# Nanobody design against an Activator of Hsp90 ATPase homologue

The target is the Activator of Hsp90 ATPase homologue 1/2-like C-terminal domain-containing protein from a Thermoplasmata archaeon.

Target sequence: MEVITIVQEIELAGSPSTVYEAYMDGAQHAEFTGMPAESDPREGGKMMAGGGYIHGTYTELVPGKRIVQTWHAADFPEGQDSRLELELEPTGTGTLLRMTHSGVPEDIRDEIDEGWKRHYWNLLARYLAGDVGN

Starting nanobody, numbered sequentially rather than by an antibody scheme: QVQLQESGGGLVQPGGSLRLSCAASGFTLSTYNMRWYRQAPGEEREFVAFIGRKSGYTNYADSVKGRFTISRDNGKNTLYLQMNSLKPEDTAVYFCVASDGFRPASWGQGTQVTVSS

Predicted structure:
Amino acid sequence: MEVITIVQEIELAGSPSTVYEAYMDGAQHAEFTGMPAESDPREGGKMMAGGGYIHGTYTELVPGKRIVQTWHAADFPEGQDSRLELELEPTGTGTLLRMTHSGVPEDIRDEIDEGWKRHYWNLLARYLAGDVGN
Amino acid sequence: QVQLQESGGGLVQPGGSLRLSCAASGFTLSTYNMRWYRQAPGEEREFVAFIGRKSGYTNYADSVKGRFTISRDNGKNTLYLQMNSLKPEDTAVYFCVASDGFRPASWGQGTQVTVSS
Repeated sequence: MEVITIVQEIELAGSPSTVYEAYMDGAQHAEFTGMPAESDPREGGKMMAGGGYIHGTYTELVPGKRIVQTWHAADFPEGQDSRLELELEPTGTGTLLRMTHSGVPEDIRDEIDEGWKRHYWNLLARYLAGDVGN
Repeated sequence: QVQLQESGGGLVQPGGSLRLSCAASGFTLSTYNMRWYRQAPGEEREFVAFIGRKSGYTNYADSVKGRFTISRDNGKNTLYLQMNSLKPEDTAVYFCVASDGFRPASWGQGTQVTVSS
């Protein structure tokens, strides 16, 4: 299966540390996405999201700056993991989150690209701005 | 109401074939990625086959490659699984699932497939 890389950026309210914890803390992750999530926030720790639809292992963590993990969704071929990298930079008024998601199966690129916006970054932006929009 | 209903299961001898159907109601099947999963008694659910909503990309578990074919008929709003060369280890309840890549939208109720001589 050929693979591709997806790159996205979004500016978020809050400090890089606040954004980092929203993703890394299982309870916060579950709250902003609206689906069960679990997270062991250490290198080698495992995460689950989407009520079991997504799983991964953290491979590099720099608090408030960088999260790297393996990432597998149920849509991926069995045994085929991808690499998710999130970088956080202060912007004076908030945080720039830059996502690089490499190793994504090409034939489901659009679903994964749209899904990041729809289920993660747009929801995280509302969560951090205090707009729970439920 | 979003609903998925599987049918077409039954008892079949090793080497036989079955075609499972999964009828969707309350939503348009072509707007979701679709999967078949199966679960044997006492086991966790196991991925079987996938078909993507846009590209028609398909993917299969290694244990069923070359024997099973996933397809869909958007005009009938129905997903299919053609199962050939069935083996006793294919015995399970089979479920269809709709998802958007990050979370399931709906699960079916399941249909039993039993492969035994």

All structures and outcomes here are computed predictions, and none comes from a binding experiment.

## Step 1

With Gly52Arg and Ala105Leu in the starting binder, the modelled interface improves. Gly52 in CDR2 has no lasting contact, whereas arginine forms a salt bridge with target Asp107, lies against Ile108 and hydrogen-bonds to the Asp75 backbone. Binder position 105 makes no stable contact either way, so a positive charge in this acidic patch is the likelier cause. Both swaps are kept in the reference, the best design so far.

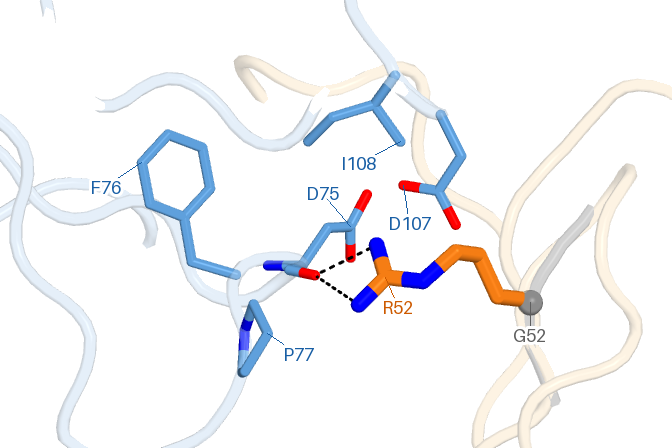
Gly52Arg near target Asp75, Asp107 and Ile108, with the old binder laid onto the new pose (old side chain gray, new orange, target residues blue). Dashes in these pictures mark polar contacts in a single prediction; the description keeps to bonds found in a majority of the models.

## Step 2

Asn33Asp with Arg53Lys is predicted to be severely damaging. In the reference, Asn33 in CDR1 hydrogen-bonds to target Asp75, and Arg53 in CDR2 pairs with target Glu111. The variant cannot be placed reliably. Repulsion between the two aspartates is plausible, though the lysine may contribute.

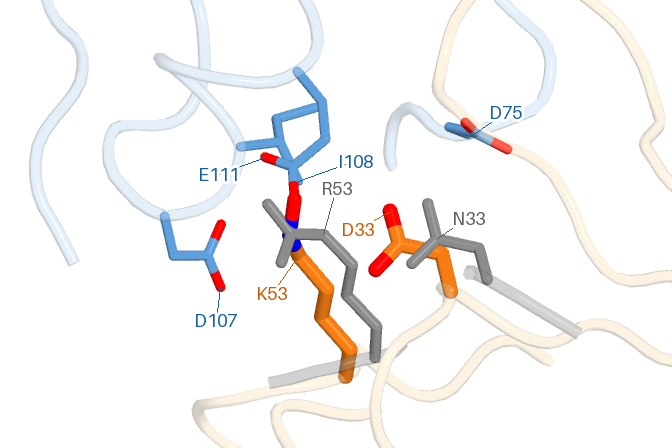
Asn33Asp and Arg53Lys near target Asp75 and Glu111.

## Step 3

Under Arg52Tyr and Phe102Leu, the modelled interface deteriorates sharply, leaving no trustworthy pose. Tyrosine cannot keep the salt bridge to target Asp107. Binder Phe102 in CDR3 sits in a largely hydrophobic pocket that includes target Ile54, Trp71, Ile112, Trp116 and Tyr120, which the smaller leucine may fill poorly.

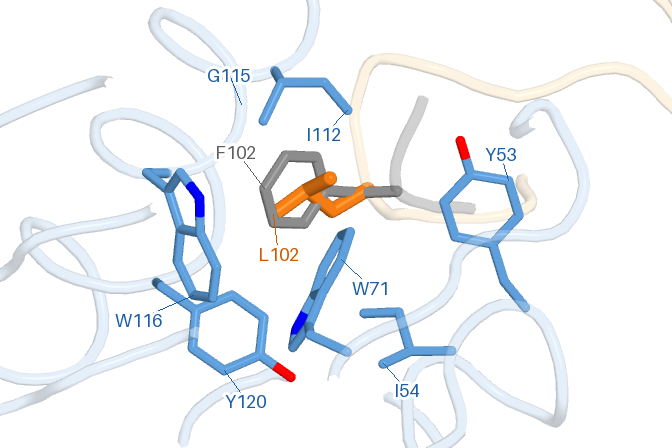
Phe102Leu among target Trp71, Ile112, Trp116 and Tyr120.

## Step 4

Thr31Ser and Asp100Gly are predicted to be damaging. Binder Thr31 has no regular partner, but Asp100 hydrogen-bonds to target His119. Glycine removes that side chain and may loosen CDR3, although the variant's placement is too uncertain to confirm this.

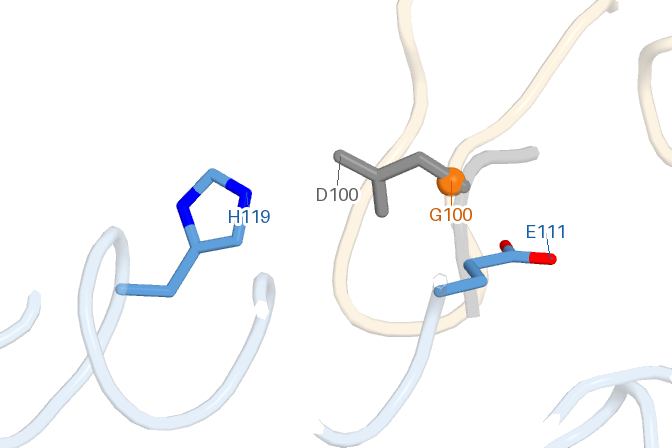
Asp100Gly beside target Glu111 and His119.

## Step 5

Asn33Ser with Arg103Val is predicted to be tolerated, with essentially no change. Serine preserves the hydrogen bond to target Asp75. Valine in CDR3 loses arginine's hydrogen bonds to target His119 and the Thr33 backbone but still rests against target Met35 and His119, suggesting that packing is enough here. Neither swap is carried forward.

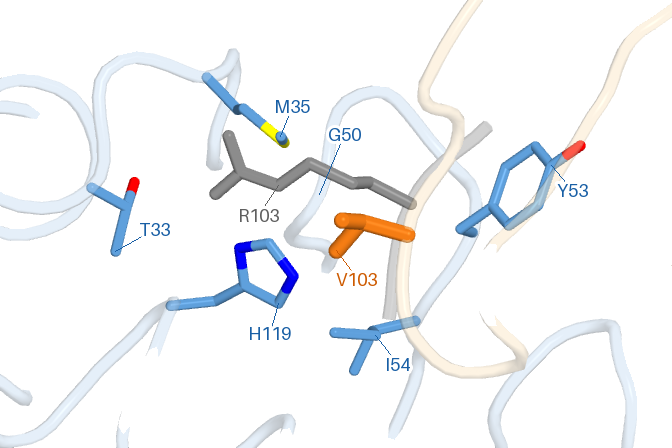
Arg103Val near target Thr33, Met35 and His119.

## Step 6

After Phe50Arg and Ser99Phe, the modelled interface deteriorates. In the reference, Phe50 lies against target Asp75, and Ser99 hydrogen-bonds to target Tyr53 and Asp75. A phenylalanine side chain cannot make those bonds and may crowd the site, but without a dependable pose this remains an inference.

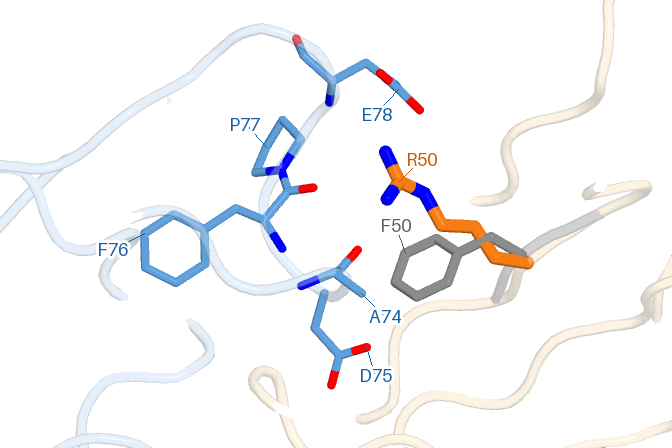
Phe50Arg near target Ala74 and Asp75, with the variant laid onto the reference pose.

## Step 7

The pair Arg35Tyr and Arg53Ser is predicted to be very damaging, and no convincing complex emerges. The binder's Arg35 and Arg53 form salt bridges with target Asp75 and Glu111, respectively. Two neutral replacements probably match this acidic surface less well.

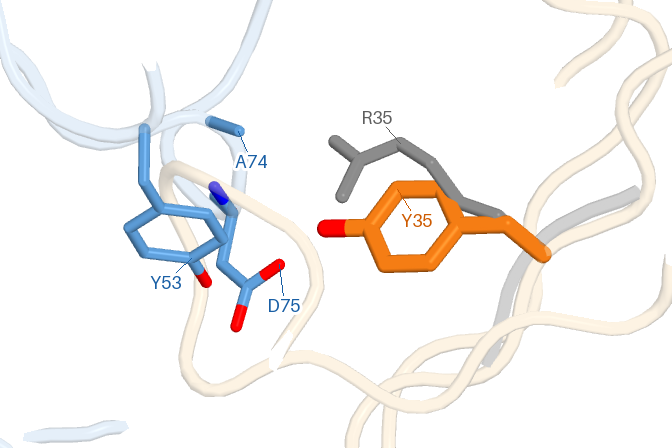
Arg35Tyr near target Tyr53, Ala74 and Asp75, with the variant laid onto the reference pose.

## Step 8

Combining Phe102Leu with Arg103Gln makes the modelled interface deteriorate greatly, and the binding position is unresolved. The binder loses its aromatic ring from the pocket and the arginine that touches target Met35 and His119. Since position 103 accepts valine in step 5, suspicion falls mainly on the leucine.

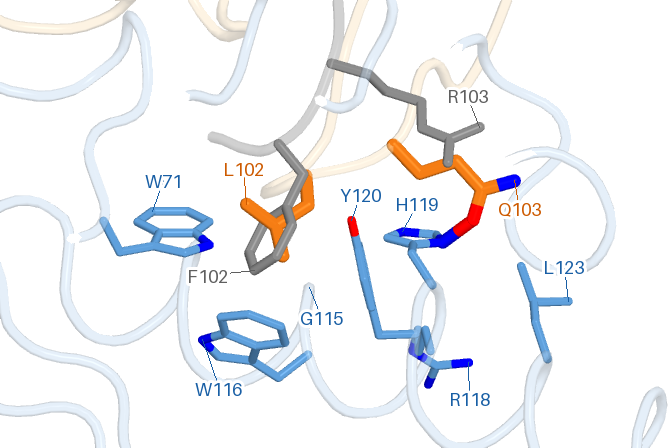
Phe102Leu and Arg103Gln near target Trp116, His119 and Tyr120.

## Step 9

Phe50Ile with Asp100Gln is predicted to be highly advantageous. In CDR2, Ile50 touches target Ala74, whereas phenylalanine touches Asp75. Gln100 still hydrogen-bonds to target His119, but through its own backbone.

The pose also shifts. Binder Arg35 leaves target Ala74 and settles against Tyr53, while the binder's framework Tyr37 reaches target Met35 and hydrogen-bonds to the Gly50 backbone. A smaller hydrophobic residue and one less negative charge may allow this new seating, but their effects cannot be separated. This design becomes the reference.

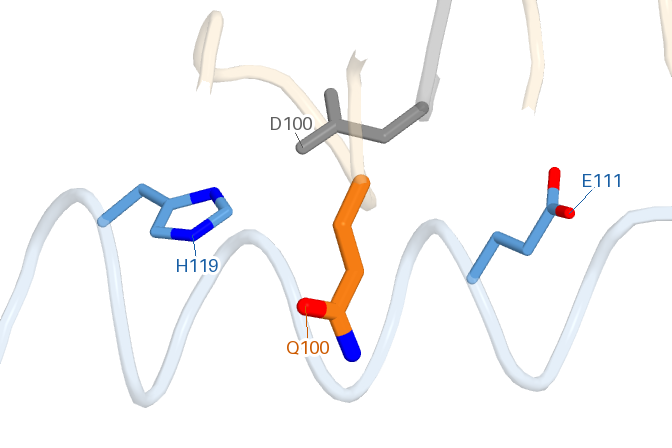
Asp100Gln beside target Glu111 and His119.

## Step 10

With Tyr57Asp and Phe102Ser, the modelled interface deteriorates severely, and no reliable pose remains. Binder Tyr57 in CDR2 lies on target Asp75 and Phe76 and hydrogen-bonds to the latter's backbone. Aspartate would bring like charges together there, while serine would leave the hydrophobic pocket mostly empty.

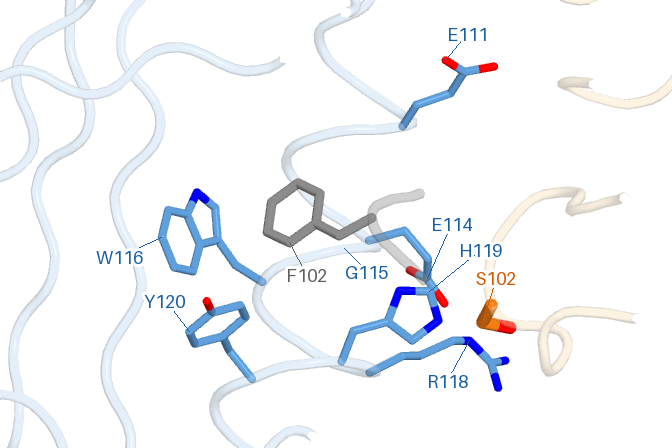
Phe102Ser near target Trp116, His119 and Tyr120, with the variant laid onto the reference pose.

## Step 11

Asn59Asp plus Phe102Leu is predicted to be strongly damaging. Binder Asn59 in CDR2 hydrogen-bonds to the backbone of target Ala74, and aspartate lacks its amide donor. The variant's position is uncertain, so either that loss or poorer filling of the pocket by leucine could be responsible.

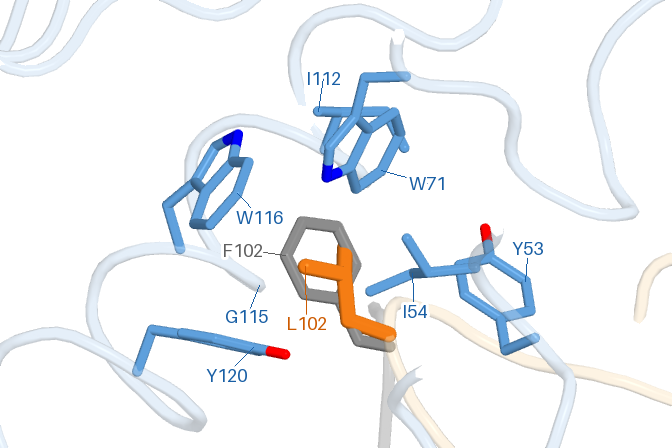
Phe102Leu among target Tyr53, Trp71, Trp116 and Tyr120.

## Step 12

Ile50Phe and Arg103Leu cause the modelled interface to deteriorate. The restored phenylalanine touches target Tyr53 and Asp75 as well as Ala74, yet binder Arg52 loses its salt bridges to target Asp75 and Glu111, gaining only a hydrogen bond to the Asp75 backbone. Binder Leu103 stays against target His119 without arginine's backbone hydrogen bond. The bulkier ring may disturb the neighbouring charge pairs, though the leucine could share the blame.

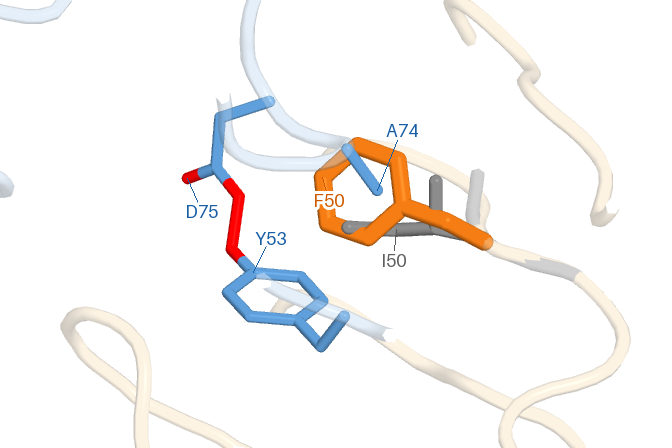
Ile50Phe beside target Tyr53, Ala74 and Asp75.

## Step 13

Together, Asn33Leu and Tyr57Leu are predicted to be very damaging, with no well-defined complex. In the reference, Asn33 now hydrogen-bonds to target Glu111, and Tyr57 to the backbone of target Phe76. Leucine side chains can make neither bond and probably suit this polar region poorly.

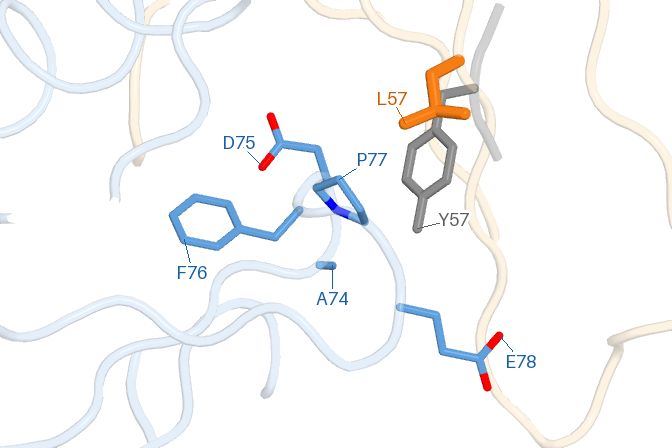
Tyr57Leu near target Asp75, Phe76 and Pro77.

## Step 14

On making Asn59His and Phe102Val, the modelled interface deteriorates sharply. Histidine may not reproduce asparagine's bond to target Ala74, and valine is probably too short to reach across the pocket formed by target Trp71, Trp116 and Tyr120. There is no credible pose against which to check either idea.

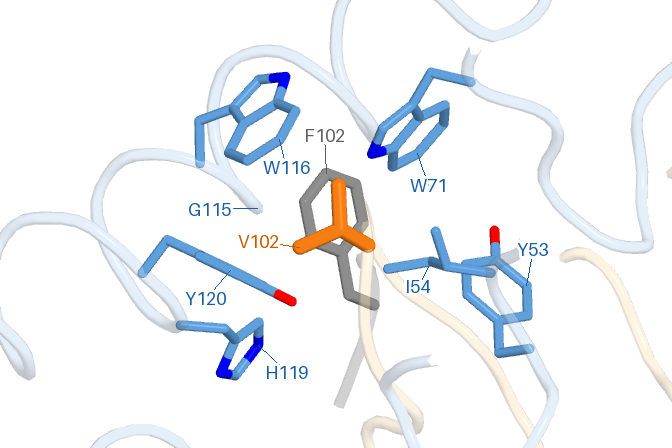
Phe102Val among target Trp71, Trp116 and Tyr120.

## Step 15

Arg52Asn with Phe102Leu is predicted to be severely damaging, leaving the binder's placement in doubt. The reference Arg52 links target Asp75 and Glu111 while resting on Ile108. Short, neutral asparagine cannot form those salt bridges, which probably compounds the loss of the ring from the pocket.

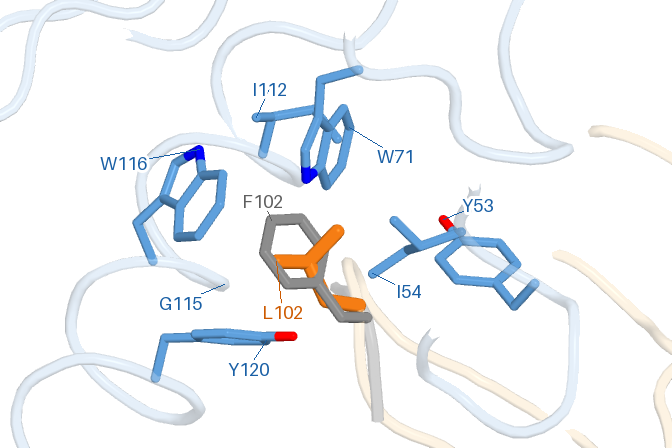
Phe102Leu near target Ile54, Trp71, Ile112 and Trp116.

## Step 16

With Arg52Lys and Pro104Asn, the modelled interface deteriorates greatly, and the pose is unsettled. Lysine keeps the charge but lacks the broad guanidinium group that pairs with both target Asp75 and Glu111. Binder Pro104 touches target Met35 and may stiffen CDR3, so this result does not show that lysine alone is inadequate.

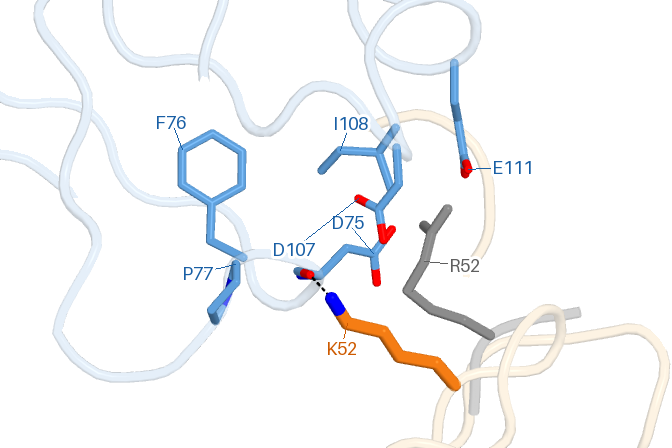
Arg52Lys near target Asp75, Ile108 and Glu111.

## Step 17

Ile50Arg and Phe102Tyr are predicted to be highly damaging. Arginine puts a long, charged chain where isoleucine meets target Ala74, and tyrosine adds a hydroxyl to the ring in the hydrophobic pocket. Either could fit badly, and the variant gives no firm geometry to distinguish them.

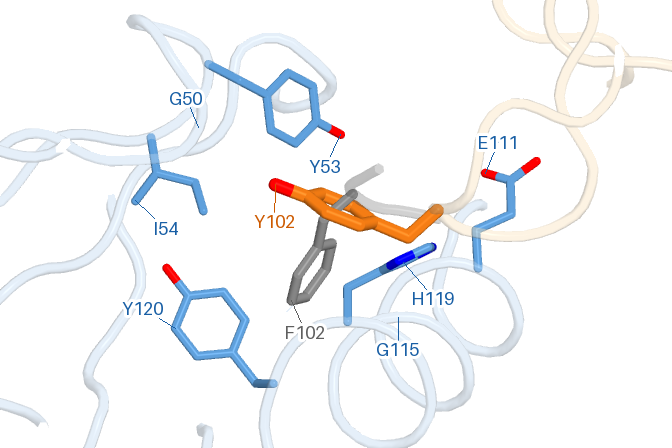
Phe102Tyr near target Tyr53, Gly115, His119 and Tyr120.

## Step 18

Following Asn33Ser and Arg52Leu, the modelled interface deteriorates severely, without a dependable pose. Both original residues engage target Glu111, and the arginine also pairs with target Asp75. Losing its charge is the likelier cause, since serine is tolerated in step 5, although that result precedes the shift in pose.

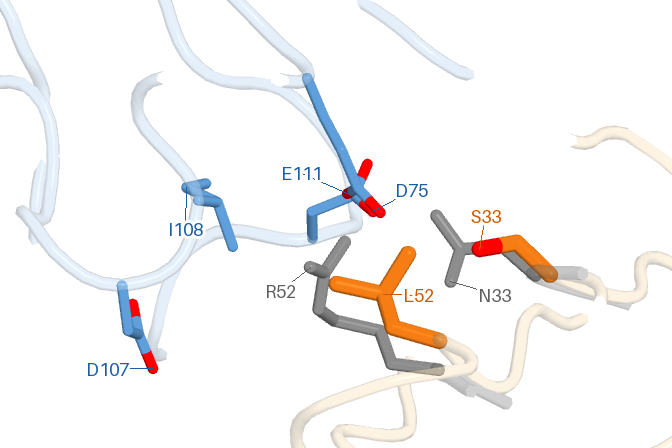
Arg52Leu and Asn33Ser near target Asp75, Ile108 and Glu111, with the variant laid onto the reference pose.

## The final design

The best design is the reference from step 9, carrying Phe50Ile, Gly52Arg, Asp100Gln and Ala105Leu. Its interface is confidently modelled and predicted to be far better than the starting one.

Final sequence: QVQLQESGGGLVQPGGSLRLSCAASGFTLSTYNMRWYRQAPGEEREFVAIIRRKSGYTNYADSVKGRFTISRDNGKNTLYLQMNSLKPEDTAVYFCVASQGFRPLSWGQGTQVTVSS

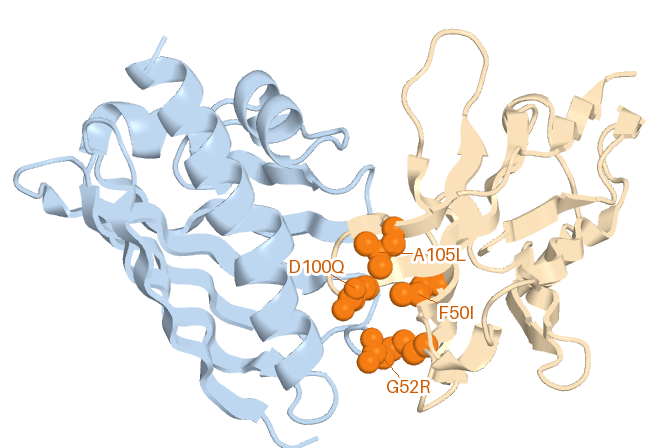
The whole final complex, with the target pale blue, the binder pale orange and side chains that differ from the start as orange spheres.

## What the target wants from a binder

The predictions favor phenylalanine at binder position 102, in the pocket lined by target Tyr53, Trp71, Ile112, Gly115, Trp116 and Tyr120. They also favor arginine at binder position 52, pairing with target Asp75 and Glu111. Every variant replacing either residue fares far worse, although each carries a second swap.

Around these anchors, the favored binder keeps Arg53 and a small hydrogen-bonding residue at 33 facing target Glu111. Its Tyr57 and Asn59 bond to the backbone of the target loop around Asp75, and its Arg35 lies on target Tyr53. Compact, hydrophobic Ile50 and neutral Gln100 are favored as a pair, in a pose where the binder's framework Tyr37 and Trp107 meet target Met35 and its Phe47 meets target Tyr53. Binder position 103 accepts valine in the earlier pose, and Leu105 has no evident role in the contacts.

The predictions argue against acidic residues near target Asp75, against removing the arginines or hydrogen-bonding groups that face the acidic patch, against arginine at binder position 50, and against a smaller or more polar side chain at binder position 102.